Biochemist: The target is a TM2 domain-containing protein from Pseudomonadota.

Target sequence: MSTIVQRPPLNPYLVLAIAVAFPGAGHVVTGYPERGLRFAFFTLLFVVFTWHFSTPEQSFVGRSAGGLFVWALSIPDAYKLARVQYEQWKSKRLRG

Starting minibinder sequence: HPESAEEAAKDAKLIAFMIGSIAYFLEHGDLSANELMAYVGMTEFVVKVAEKKGFKKLAKKAKKLLKKVKKKLKKKEKEEKEEALNN

This is the structural model for those sequences.
Amino acid sequence: MSTIVQRPPLNPYLVLAIAVAFPGAGHVVTGYPERGLRFAFFTLLFVVFTWHFSTPEQSFVGRSAGGLFVWALSIPDAYKLARVQYEQWKSKRLRG
Amino acid sequence: HPESAEEAAKDAKLIAFMIGSIAYFLEHGDLSANELMAYVGMTEFVVKVAEKKGFKKLAKKAKKLLKKVKKKLKKKEKEEKEEALNN
Repeated sequence: MSTIVQRPPLNPYLVLAIAVAFPGAGHVVTGYPERGLRFAFFTLLFVVFTWHFSTPEQSFVGRSAGGLFVWALSIPDAYKLARVQYEQWKSKRLRG
Repeated sequence: HPESAEEAAKDAKLIAFMIGSIAYFLEHGDLSANELMAYVGMTEFVVKVAEKKGFKKLAKKAKKLLKKVKKKLKKKEKEEKEEALNN
């Protein structure tokens, strides 16, 4: 049980913005630090991996595609967590 | 003109580290469906790289891991679908 449960959750759109800014950060702010760290770890690792095995002639985006892929998947995952927390909090308020 | 033994060892170490890292968190982590989708994509790329570089044993390991990740993804998607229906 965390102290975050005692407060209204962060605005899901704020969490979305945080998740776009840093891989895994949206997960940390919604109370899932282990998942956030896993996303951050693999984003970095896969950037290094794809950069190492790509050719120098490829664009920056092409060489970083692995990191962008992992980062892109982390964003909706963090938003889903924030949205669930918001709807649960809203439901409790409406009931009473 | 052969690639240096050092470069080949570095390539193999990176592939093995990637395989090991994915496998570890697949077994020990509580992974979301989106996280498992990321693992599928990463593992598929690792298979392609291992095959291209001629690391047959590592490619075989990566293919086995890929099957395992895909199986877990299907299971996780089914669990999330059932959870939604129960609400």

Structural biologist: Every structure and binding outcome here is a computed prediction, and none is measured in an assay.

Biochemist: Is the binder with Leu14→Pro + Ile15→Ala + Phe17→Asn expected to keep, gain or lose binding?

Structural biologist: Likely to keep it, so the starting design remains the running best. All three sit in the binder's first helix. Leu14 touches the target's Phe49, His52 and Phe53, whereas proline reaches only Phe49. Ala15 keeps little of isoleucine's packing, and Asn17 gives up the target's Phe41 and Leu45. The contacts don't explain why these losses cost so little.

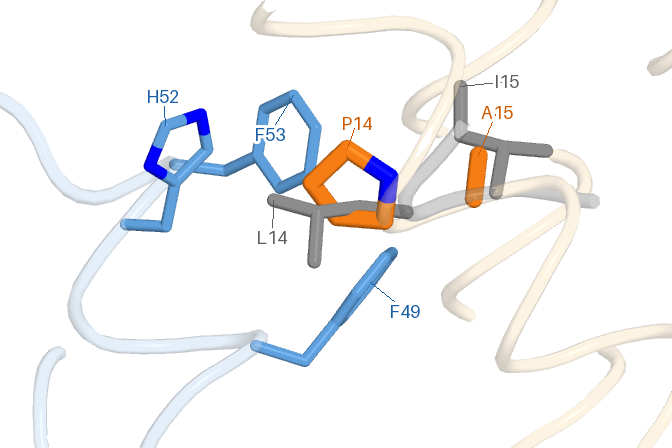
Leu14→Pro + Ile15→Ala beside target Phe49, His52 and Phe53, with old side chains gray, new ones orange and target residues blue. Each close-up shows one of several predicted models, with close polar atoms joined by dashes; the discussion ignores those that don't recur across predictions.

Biochemist: Does Leu14→Asn + Ala38→Trp + Met42→Leu strengthen or weaken the complex?

Structural biologist: It is predicted to weaken it greatly, leaving no reliable pose. In the second helix, Ala38 grazes the target's Phe69 and Leu73, while Met42 lies against its Phe42, Phe46 and Val70. Tryptophan may be too bulky there, but the three effects can't be separated.

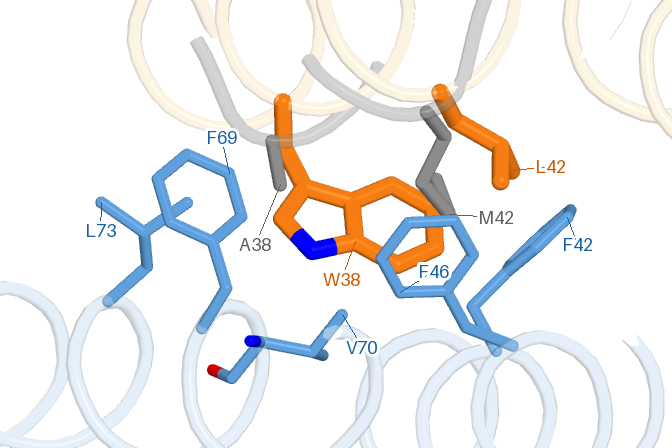
Met42→Leu + Ala38→Trp beside target Phe42, Phe46, Phe69, Val70 and Leu73.

Biochemist: Tell me whether Asp11→Met + Asp30→Met binds better or worse than the running best.

Structural biologist: Far worse in the prediction, with no dependable placement. Asp11, in the first helix, hydrogen-bonds to the target's His52, which methionine is poorly equipped to do. Loop residue Asp30 bonds through its backbone to the target's Arg35 and Arg38, and its negative charge may also suit those neighbors.

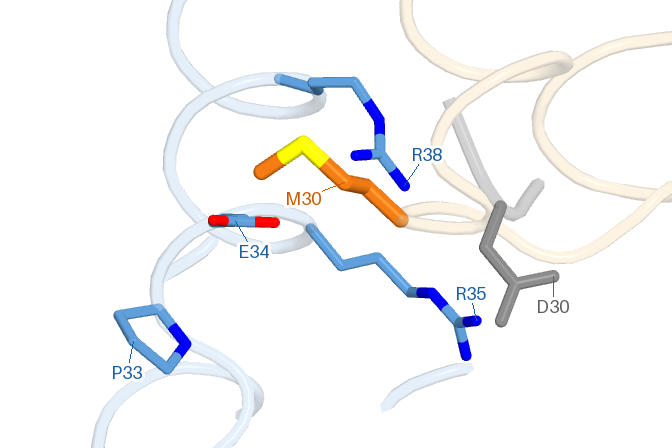
Asp30→Met overlaid on the earlier pose, near target Arg35 and Arg38.

Biochemist: Should Glu35→Lys + Glu80→Arg keep, gain or lose binding?

Structural biologist: Likely to lose a great deal, and the pose becomes uncertain. Glu35, in the second helix, forms salt bridges with the target's Arg35 and Arg38, and Glu80, in the third, pairs with its Lys80. Both changes put positive charge opposite positive charge, so repulsion is a plausible cause.

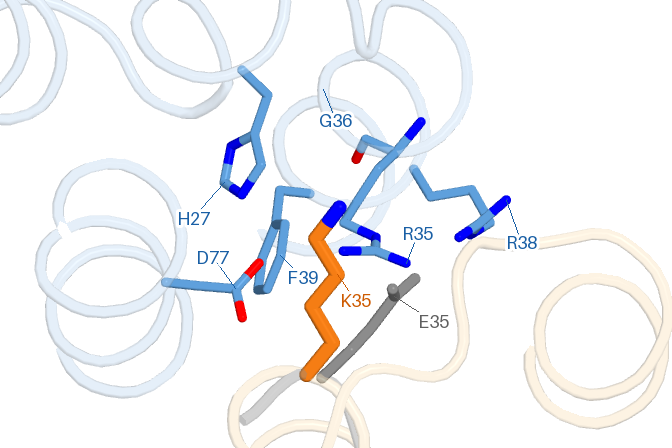
Glu35→Lys overlaid on the earlier pose, near target Arg35, Arg38 and Phe39.

Biochemist: Is the complex stronger or weaker with Asn34→Tyr + Val46→Ala?

Structural biologist: Stronger, as modelled, and this candidate becomes the running best. Both positions are in the second helix. Asn34 hydrogen-bonds to the target's Asp77, while tyrosine instead rests against both Pro76 and Asp77. Ala46 withdraws almost entirely from the target's Phe49, and the binder's Asp30 and Glu35 lose their bonds to Arg35. The ring's broader coverage may outweigh those losses, though neither change is tested alone.

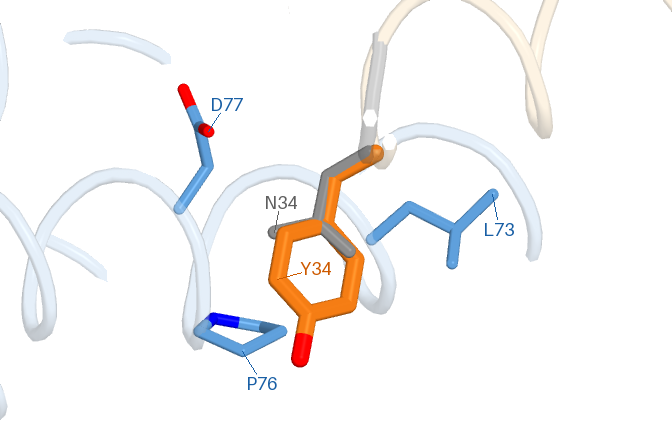
Asn34→Tyr beside target Leu73, Pro76 and Asp77.

Biochemist: Does Ile22→Arg + Leu31→Lys + Met37→Tyr leave binding better or worse?

Structural biologist: Far worse, by prediction, with no trustworthy pose. Ile22, in the first helix, contacts the target's Phe42, loop residue Leu31 leans on its Arg38, and Met37, in the second helix, skims its Phe69 and Leu73. Putting one positive charge into hydrophobic packing and another beside an arginine is probably costly.

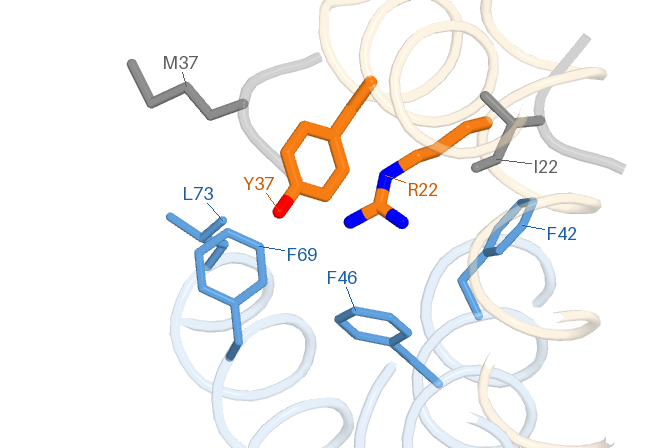
Ile22→Arg + Met37→Tyr overlaid on the earlier pose, near target Phe42, Phe46, Phe69 and Leu73.

Biochemist: Is Asp11→Asn + Phe45→Tyr + Glu80→Asp expected to keep, gain or lose binding?

Structural biologist: Likely to gain, and all three carry forward into the running best. Asn11 preserves the hydrogen bond to the target's His52 and the contact with Phe53. Tyr45, in the second helix, covers the target's Phe46, Phe49 and Thr50 as phenylalanine does. The shorter Asp80 loses the salt bridge to the target's Lys80. These contacts don't account for the gain.

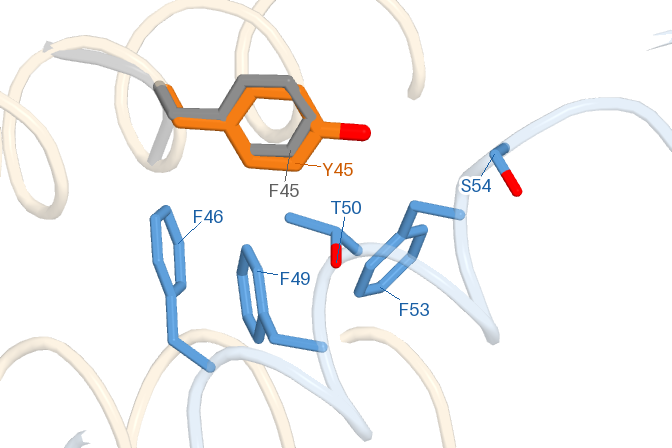
Phe45→Tyr beside target Phe46, Phe49 and Thr50.

Biochemist: Does Leu14→Met + Leu31→Tyr + Glu35→Lys strengthen or weaken the complex?

Structural biologist: It weakens it severely in the model, which finds no convincing arrangement. Methionine preserves the hydrophobic character at position 14, but the other two changes both border the target's Arg38. Tyrosine adds bulk there, and lysine replaces a salt bridge with likely repulsion.

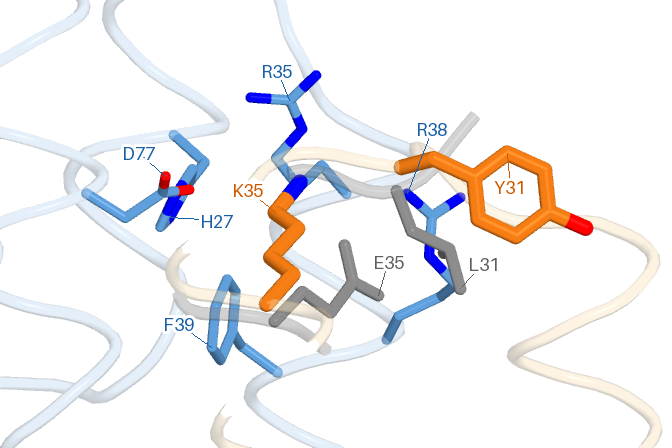
Glu35→Lys + Leu31→Tyr overlaid on the earlier pose, near target Arg35, Arg38 and Phe39.

Biochemist: Tell me how Gly29→Gln + Ser32→Trp compares with the running best.

Structural biologist: Predicted binding is far worse. Both lie in the loop between the first two helices. Gln29, like glycine, only brushes the target's Arg38. Trp32 loses serine's hydrogen bond to the target's Asp77 and finds no steady partner. The binder seems to shift, gaining contacts with the target's Gly66, Phe69 and Leu73 while losing several with Phe41 and Phe42, apparently a poor exchange.

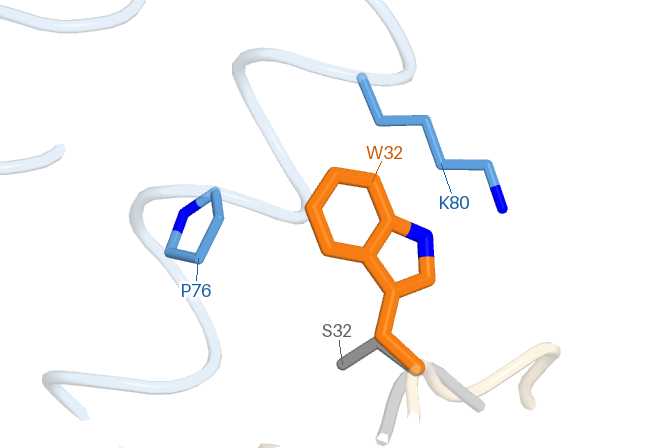
Ser32→Trp near target Pro76 and Lys80, with the old binder overlaid on the new pose.

Biochemist: Should Tyr34→Met + Ala46→Val keep, gain or lose binding?

Structural biologist: Likely to lose binding. Met34 still touches the target's Pro76 and Asp77, and Val46 regains its Phe49. However, the binder's Leu14 loses Phe49, and Met37 loses the target's Leu73. A flexible chain may fit less well than tyrosine's ring, or valine may displace its neighbors.

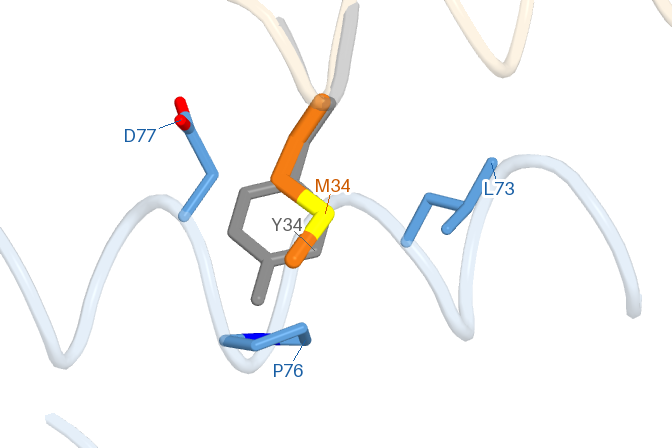
Tyr34→Met beside target Leu73, Pro76 and Asp77.

Biochemist: Is the complex stronger or weaker with Met18→Tyr + Ser21→Gly?

Structural biologist: Weaker, the model says. In the first helix, Tyr18 keeps methionine's contacts with the target's Leu45, Phe46 and Phe49. Ser21 fits against the target's Phe41 and Phe42, whereas glycine hardly reaches Phe42, and the binder's Phe25 also loses Phe41. Glycine may leave a gap and loosen the helix, though tyrosine could contribute too.

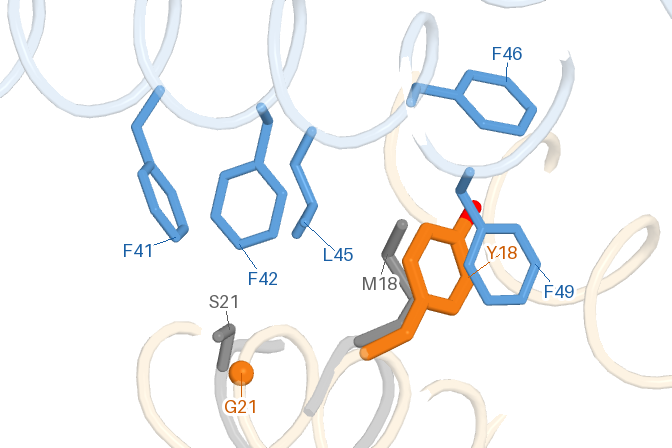
Met18→Tyr + Ser21→Gly beside target Phe41, Phe42, Leu45, Phe46 and Phe49.

Biochemist: Does Ile22→Lys + Glu35→Asp + Met42→Ile leave binding better or worse?

Structural biologist: Far worse, as computed, and no pose is credible. Lysine brings a charge to the target's Phe42. Aspartate stays negative but may be too short to reach its Arg38, and branched isoleucine may not fit methionine's space against the target's Phe42, Phe46 and Val70.

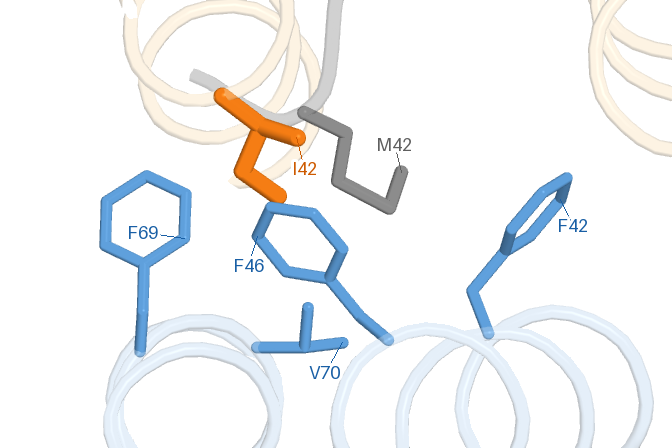
Met42→Ile overlaid on the earlier pose, near target Phe42, Phe46 and Val70.

Biochemist: Is Asn11→Tyr + Glu35→Ala expected to keep, gain or lose binding?

Structural biologist: Likely to lose heavily, with the binder's placement unresolved. Tyrosine may be too large to reproduce asparagine's bond to the target's His52. Alanine cannot form glutamate's salt bridge with Arg38, and offers little to the target's Phe39. Either loss could matter.

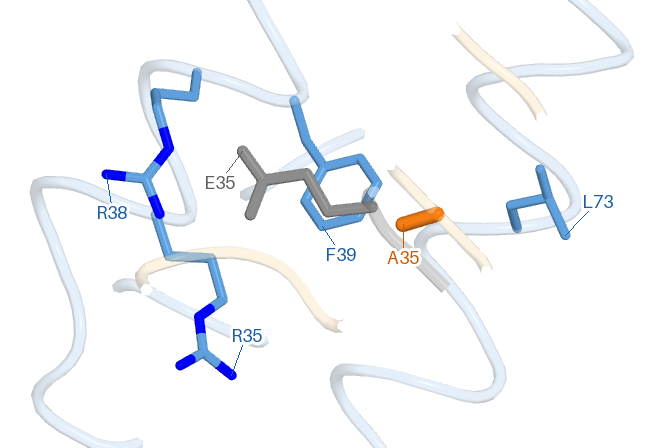
Glu35→Ala overlaid on the earlier pose, near target Arg35, Arg38 and Phe39.

Biochemist: Does Met37→Gln + Tyr45→Asp strengthen or weaken the complex?

Structural biologist: Neither, by prediction, so the running best stands. Gln37 retains only a trace of methionine's contact with the target's Leu73. Asp45 keeps the target's Phe46 but gives up Phe49 and Thr50. Both positions seem tolerant, although the contacts don't show why.

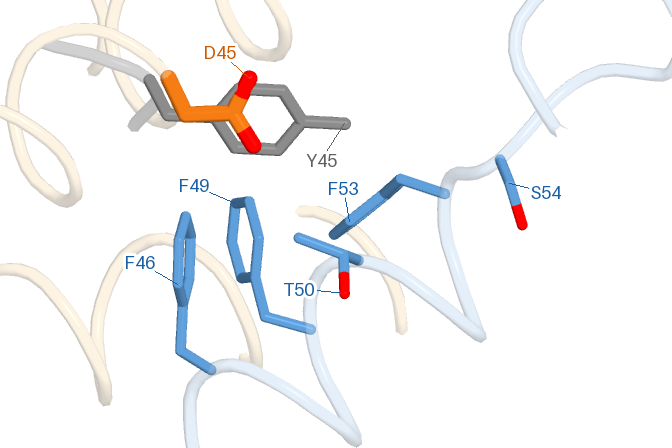
Tyr45→Asp beside target Phe46, Phe49 and Thr50.

Biochemist: Tell me whether Tyr34→Phe + Met42→Leu + Asp80→Gln binds better or worse.

Structural biologist: Worse in the prediction. Phe34 keeps the target's Pro76 and Asp77, and Gln80 is as marginal to its Lys80 as aspartate. Leu42 holds the target's Phe42 and Phe46 but misses Val70. That shorter reach may be responsible, as may the loss of tyrosine's hydroxyl.

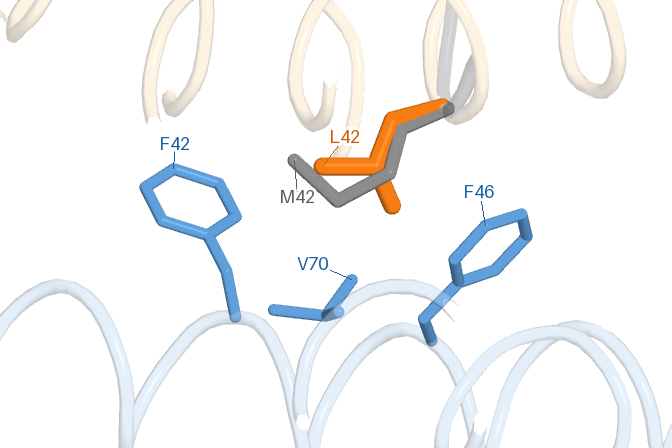
Met42→Leu beside target Phe42, Phe46 and Val70.

Biochemist: Should His1→Ser + Gly29→Ala keep, gain or lose binding?

Structural biologist: Likely to gain, making this the running best. Neither residue at the binder's N-terminus has a steady target contact. In the loop, Ala29 settles against the target's Arg38, which glycine only grazes, though the binder's Asp30 loses its backbone bond to Arg38 and Met37 loses Leu73. The methyl group may fit snugly or stiffen the loop, but its effect isn't isolated.

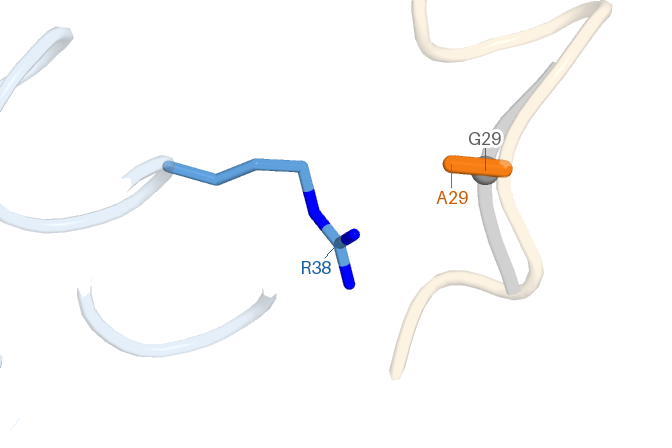
Gly29→Ala beside target Arg38.

Biochemist: Which design is best overall?

Structural biologist: That last candidate, which has a confidently modelled interface and is predicted to bind far better than the start. It carries His1→Ser + Asp11→Asn + Gly29→Ala + Asn34→Tyr + Phe45→Tyr + Val46→Ala + Glu80→Asp.

Final sequence: SPESAEEAAKNAKLIAFMIGSIAYFLEHADLSAYELMAYVGMTEYAVKVAEKKGFKKLAKKAKKLLKKVKKKLKKKEKEDKEEALNN

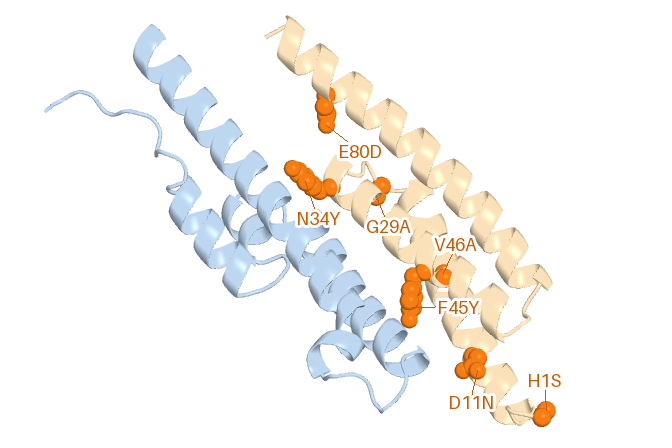
The whole final complex, with the target pale blue, the binder pale orange and side chains that differ from the start as orange spheres.

Biochemist: What does this target want from a binder?

Structural biologist: The predictions favor hydrophobic coverage of its Phe41, Phe42, Phe46 and Phe49, notably by the binder's Met18, Ile22, Phe25 and Met42, with small Ser21 fitted among them. Methionine at 42 also reaches the target's Val70.

Around that patch, they favor Glu35 paired with the target's Arg38, with Ala29 and Leu31 alongside. Every candidate replacing Glu35 fares far worse, though always with other changes. They also favor compact hydrogen-bonding side chains at binder positions 11 and 32, facing the target's His52 and Asp77, and tyrosine at 34 over its Pro76. Binder positions 14, 15, 17, 37 and 45 look more forgiving, and the salt bridge from position 80 seems dispensable.

As inferences from combined changes, the predictions argue against positive charge at binder positions 22, 31 and 35, tryptophan at 32 or 38, and glycine at 21.